The target was ribosome-binding factor A from the Parcubacteria group, with the sequence: MSRRTEQVNSLLREQIGRFLLSNFETSPGVLVTITRVAAAPDLREAKVYISVLPENTRGSILEGLRKAAPEIRRLLYRDMETHAVPNLIFAIDQAEVQASNVEHLLDSLQDIK

The starting design was a 67-residue minibinder: NNIDEYIKPYDRRIRKIFRKLIEAVEANGDDEIFSRHVKILAESGVISEEEVKILYELFEEYKKRQQ

This is the structural model for those sequences.
Amino acid sequence: MSRRTEQVNSLLREQIGRFLLSNFETSPGVLVTITRVAAAPDLREAKVYISVLPENTRGSILEGLRKAAPEIRRLLYRDMETHAVPNLIFAIDQAEVQASNVEHLLDSLQDIK
Amino acid sequence: NNIDEYIKPYDRRIRKIFRKLIEAVEANGDDEIFSRHVKILAESGVISEEEVKILYELFEEYKKRQQ
Repeated sequence: MSRRTEQVNSLLREQIGRFLLSNFETSPGVLVTITRVAAAPDLREAKVYISVLPENTRGSILEGLRKAAPEIRRLLYRDMETHAVPNLIFAIDQAEVQASNVEHLLDSLQDIK
Repeated sequence: NNIDEYIKPYDRRIRKIFRKLIEAVEANGDDEIFSRHVKILAESGVISEEEVKILYELFEEYKKRQQ
């Protein structure tokens, strides 16, 4: 991962996080966070991985984010050093959810080792 | 626990963040949600160190009133 890509990832995480806080309406009790951003090397697309609580709201939240993606991208144009702002592709961070579940299971088993 | 009573002096941004965090804590029954997400917001640059301090002070007040 290049230094430029890492800088884009950090900027996207901050700016999308600000949008989620200020402009993205969610039902009471629903919390959406960005776990990581992975911009493609050519900077045409960026995957934005999210975690959603409660889990049963993942689908509606993803759909809402996909609808908001053009607005989020438009707001980013002013903060980027280039005009090549990536298209945003939202996805649930399945690996982080699965890793957390496995980690808790492994912690409960550590007493045997 | 009427959080609007003691968050009123703060700006709209702090009030919105705190309200959303408390709603998530209550819906999931997990106090650790608060600290975890405040850290994420701070690490992402979305909130300042001063805002982190304010949010934790408000959370201490919230917990106090839960008793």

All structures and outcomes described here were predicted by computation rather than measured.

Introducing K20V, A27G and H37Y into the binder greatly decreased its predicted affinity. Binder Lys20 had hydrogen-bonded to target Thr26, Ala27 had rested on target Gly29, and His37 had lain against target Leu31 and Thr33. The variant could not be placed reliably, and no single substitution could be blamed. The starting design remained the current lead.

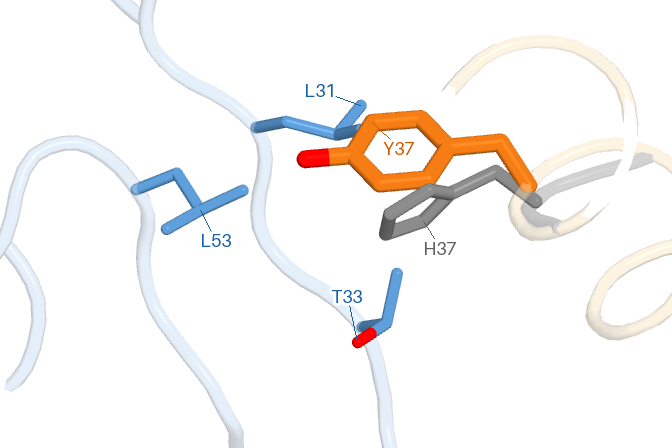
H37Y overlaid on the earlier pose near target Leu31, Thr33 and Leu53, with the old side chain gray, the new one orange and target residues blue. Each close-up shows one of several predicted models, with close polar atoms joined by dashes; only those that persist from model to model count as bonds in the text.

The K20R substitution reduced predicted affinity. Arginine kept the positive charge but exchanged the hydrogen bond to target Thr26 for bonds to the backbone of target Leu20 and Phe24. Charge alone was apparently insufficient here, and lysine was retained.

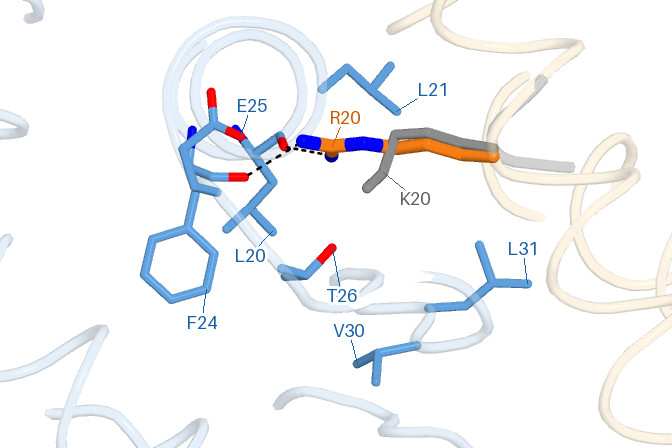
K20R beside target Leu20, Phe24 and Thr26.

Together, E23Q, N28E and S44D made predicted binding much weaker and were discarded. In the current lead, Glu23 lay against target Pro28, Asn28 grazed target Gly29, Leu53 and Pro54, and Ser44 hydrogen-bonded to target Arg13. Without a dependable model of the variant complex, the fate of these contacts was unclear.

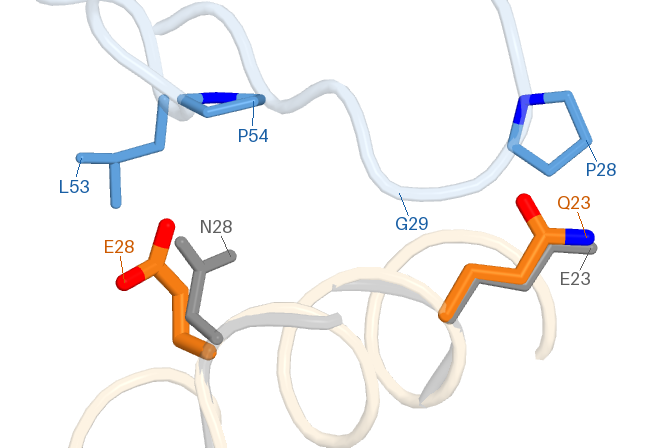
E23Q and N28E overlaid on the earlier pose near target Pro28, Gly29, Leu53 and Pro54.

With P9G, Y10E and R12K, the binder was predicted to bind worse. None of these positions touched the target consistently, before or after, and binder Lys16 gained packing against target Leu21. The contacts did not explain the decline, and the current lead stood.

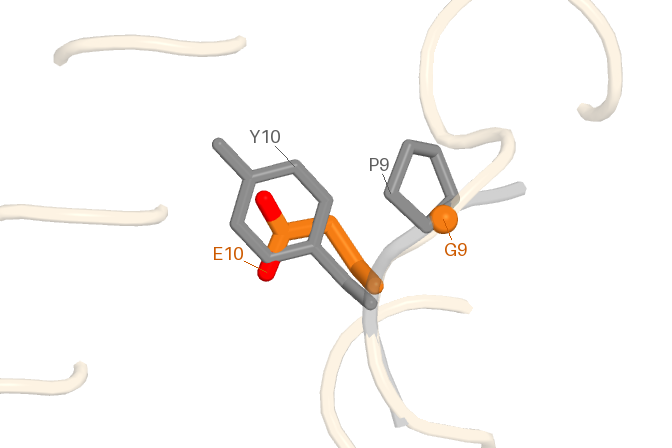
P9G and Y10E, with the old binder overlaid on the new pose and no target residue close enough to draw.

Introducing K16M decreased predicted affinity. Binder Lys16 had donated hydrogen bonds to the backbone of target Leu21 and Ser22. Methionine, whose side chain has no donor, simply packed against that leucine, and binder Lys20 also lost its bond to target Thr26. Nonpolar contact seemed a poor replacement, and Lys16 stayed.

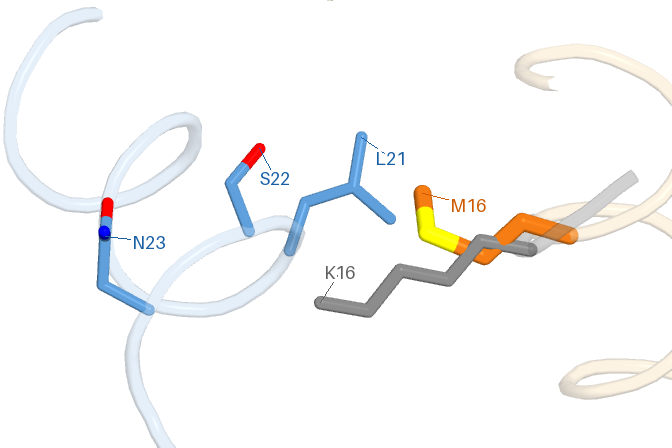
K16M beside target Leu21, Ser22 and Asn23.

The N28E substitution, made alone, reduced predicted affinity and was dropped. Binder Asn28 had only brushed target Gly29, Leu53 and Pro54, yet the variant had no reliable binding geometry. A carboxylate may have been poorly tolerated beside this largely nonpolar patch.

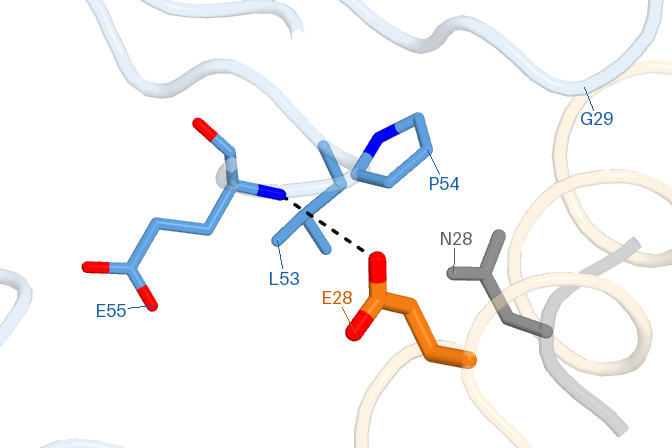
N28E near target Gly29, Leu53, Pro54 and Glu55.

V46Q made predicted binding weaker. Val46, in a binder loop, had nestled against target Gly17 and Arg18, whereas the variant's placement was uncertain. A compact nonpolar side chain probably suited the shallow surface at a helical glycine better than a longer, polar one. Valine was kept.

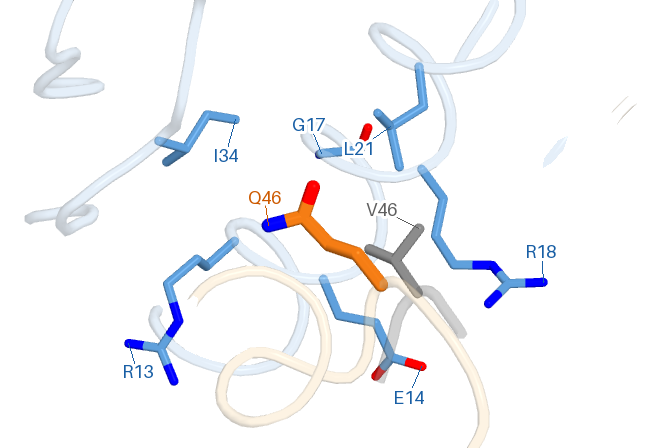
V46Q near target Glu14, Gly17 and Arg18.

With S44N, the binder was predicted to bind better. Ser44, in its third helix, had hydrogen-bonded to target Arg13. Asparagine instead packed against that arginine and bonded to the backbone of target Ile34, suggesting that its longer amide side chain could reach a strand that serine could not. This variant became the current lead.

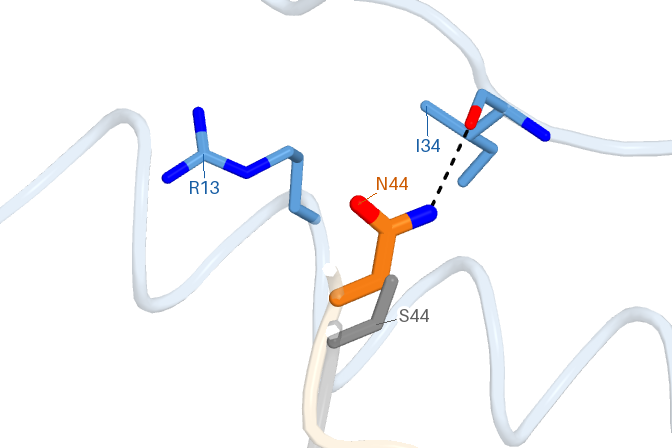
S44N beside target Arg13 and Ile34.

Introducing A27V, E32A and N44D decreased predicted affinity, and none was kept. Binder Val27 made fuller contact with target Gly29 than alanine had, while position 32 had no lasting target contact. Asp44 formed a salt bridge with target Arg13 but lost the bond to target Ile34, a plausible cause that this variant did not isolate.

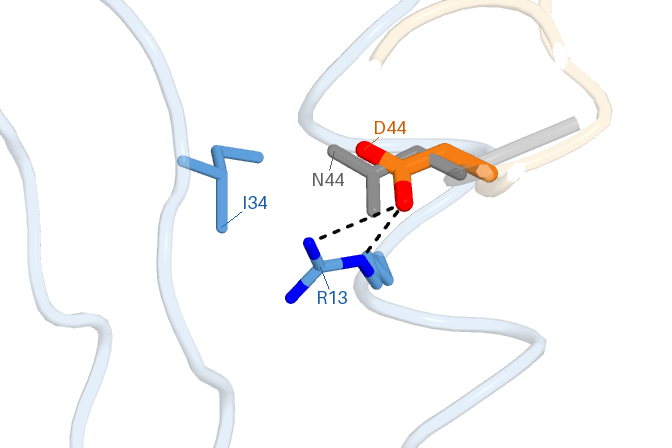
N44D beside target Arg13 and Ile34.

The combined E23Q, I40L and L41Y substitutions enhanced predicted affinity. Binder Gln23 preserved the contact with target Pro28. Leu40 packed against target Thr33, which isoleucine had only skimmed, and Tyr41 reached target Leu21 and Thr33 from a previously unengaged position. Broader packing by the third helix may have helped, although the individual contributions were unresolved. All three entered the current lead.

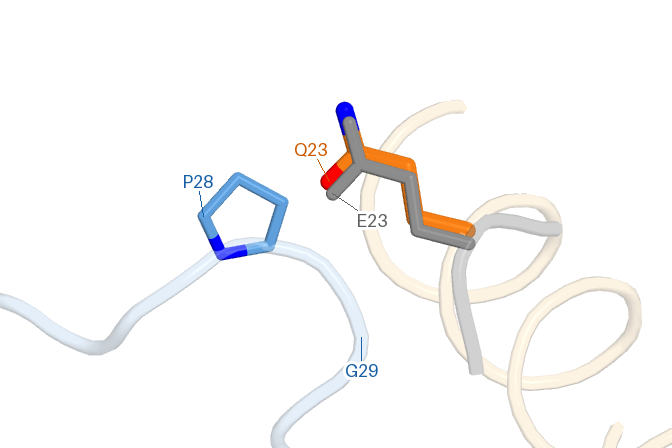
E23Q beside target Pro28 and Gly29.

Together, I22V, N44D and K64R made predicted binding weaker and were set aside. Binder positions 22 and 64 had no persistent target contacts in either form. Asp44 again traded the bond to target Ile34 for a salt bridge with target Arg13. New hydrogen bonds from binder Lys20 to the backbone of target Leu20, Leu21 and Phe24 apparently did not compensate.

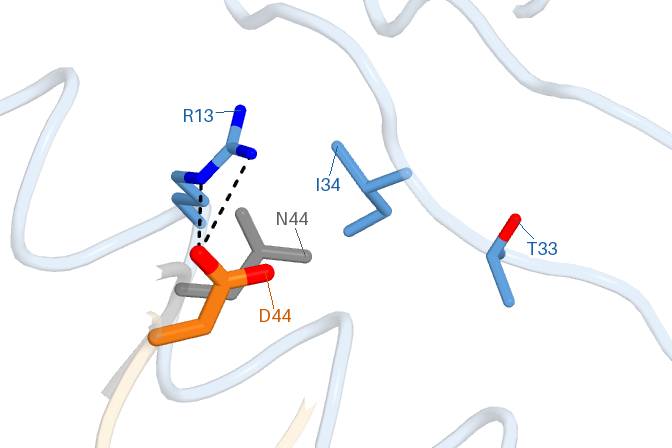
N44D near target Arg13, Thr33 and Ile34.

With I17A, the binder was predicted to bind better. Alanine, in the second helix, still touched target Leu21. Binder Arg13 gained contact with that leucine as Tyr41 lost it, and Lys20 bonded to the backbone of target Leu20 and Leu21. The smaller side chain may have let the helix settle more favorably, and the variant became the current lead.

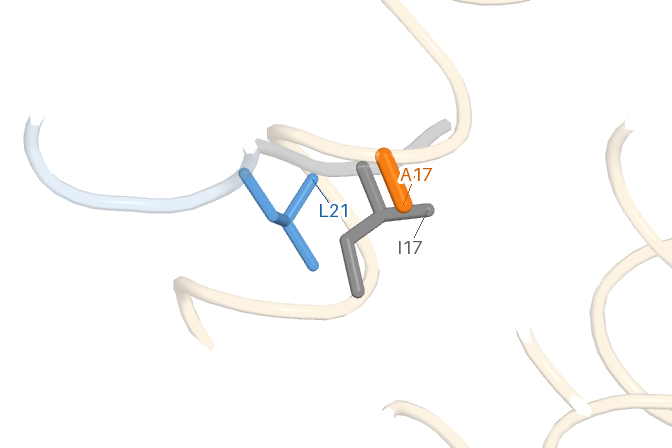
I17A beside target Leu21.

Introducing A17F decreased predicted affinity. Phenylalanine also contacted target Leu21, but binder Lys20 lost its backbone bonds to target Leu20 and Leu21. Binder Gln23 and Tyr41 gained bonds to the backbone of target Gly29 and Val32, respectively. Alanine was retained, and its advantage over both isoleucine and phenylalanine suggested that space here was limited.

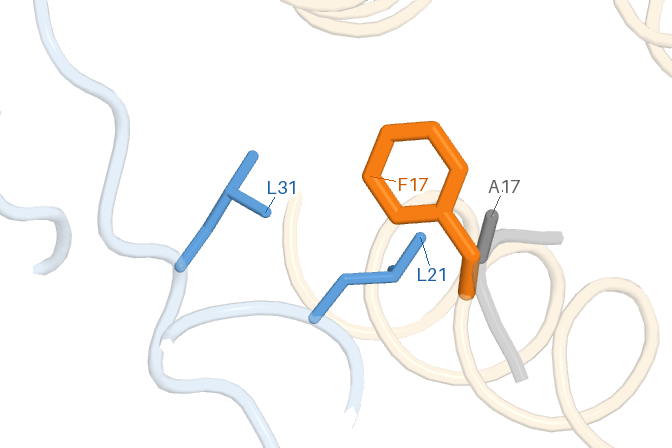
A17F near target Leu21 and Leu31.

The N44D substitution on its own reduced predicted affinity. Aspartate gained the salt bridge with target Arg13 but lost the bond to target Ile34 and a main-chain bond with target Glu14. Contacts shifted elsewhere too: binder Leu40 left target Thr35, and Tyr41 moved from target Thr33 to Leu21. Asparagine was kept, its advantage probably arising because an amide can donate a hydrogen bond to backbone whereas a carboxylate cannot.

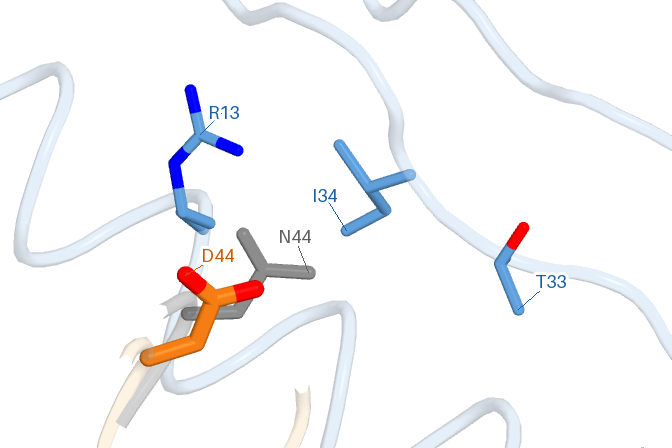
N44D with target Arg13, Thr33 and Ile34.

R13L made predicted binding no different, or nearly so. Leucine at binder position 13 lay against target Leu21 as arginine had, suggesting that this contact did not require a charge. Added target contacts from binder Lys16 and Lys20 brought no clear benefit, and the current lead was unchanged.

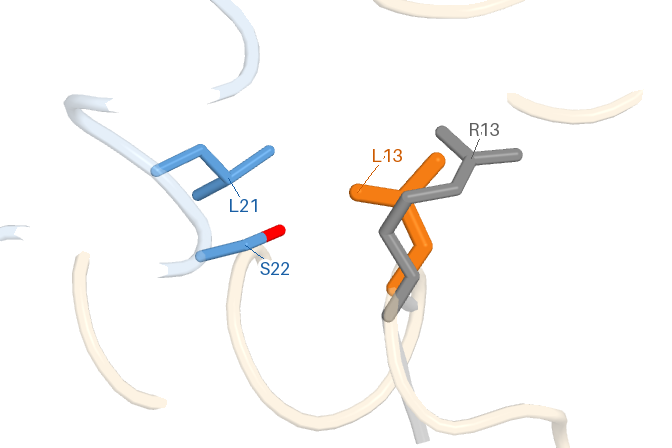
R13L beside target Leu21 and Ser22.

With A24E, the binder was predicted to bind far worse. Binder Ala24 had sat against target Leu31, and the variant yielded no trustworthy arrangement of the complex. Glutamate probably brought too much bulk or charge to a close hydrophobic contact. Alanine stayed.

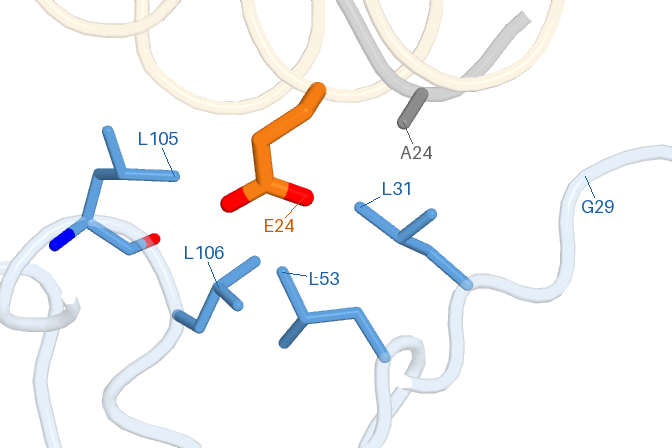
A24E near target Gly29, Leu31 and Leu53.

Introducing E43W decreased predicted affinity. Binder Glu43 had made only marginal contact with target Arg13, whereas tryptophan packed against target Arg13, Asn101 and Leu105, and binder Lys39 reached target Leu106. These added contacts did not account for the decline, and the substitution was not adopted.

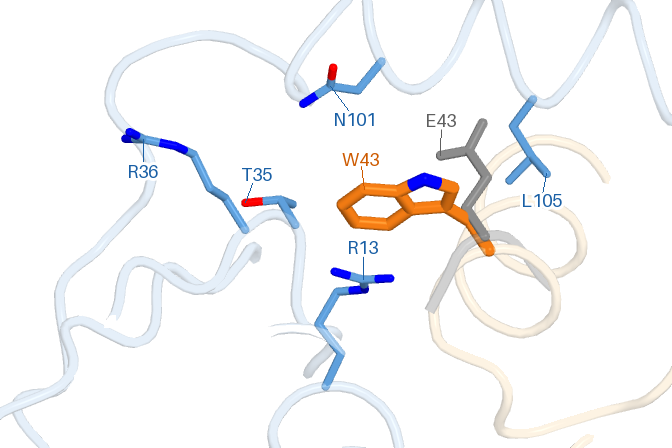
E43W near target Arg13, Asn101 and Leu105, with the old binder overlaid on the new pose.

The best design overall carried I17A, E23Q, I40L, L41Y and S44N. It had a confidently modelled interface and was predicted to bind far better than the starting design. Its sequence was: NNIDEYIKPYDRRIRKAFRKLIQAVEANGDDEIFSRHVKLYAENGVISEEEVKILYELFEEYKKRQQ

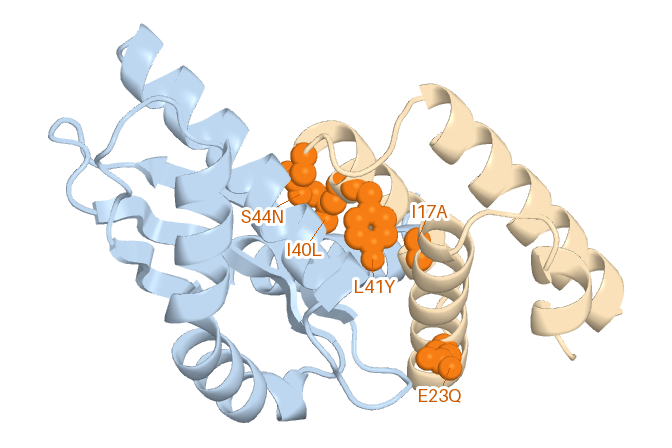
The final complex, with the target pale blue, the binder pale orange and side chains that differ from the start shown as orange spheres.

The predictions favored a binder that combined close nonpolar packing with hydrogen bonds to the target's backbone. On the binder's second helix, this meant small side chains at positions 17 and 24, where alanines met target Leu21 and Leu31, respectively. Lysine was preferred to methionine at position 16 and to arginine at position 20. In the final model, binder Lys16 bonded to the backbone of target Ser22 and formed a salt bridge with target Glu25, while Lys20 engaged the backbone of target Leu20 and Leu21.

On the third helix, the clearest preference was for the neutral amide of Asn44, bonded to the backbone of target Ile34. Binder His37, Leu40 and Tyr41 clustered on target Thr33, although the latter two were tested only together with Gln23, which met target Pro28. Nonpolar binder residues added further packing, with Ile33 on target Leu53 and Val46 on target Gly17 and Arg18. The predictions disfavored bulk at binder position 17, glutamate at 24 or 28, tryptophan at 43, glutamine at 46, and aspartate at 44, even though it formed a salt bridge.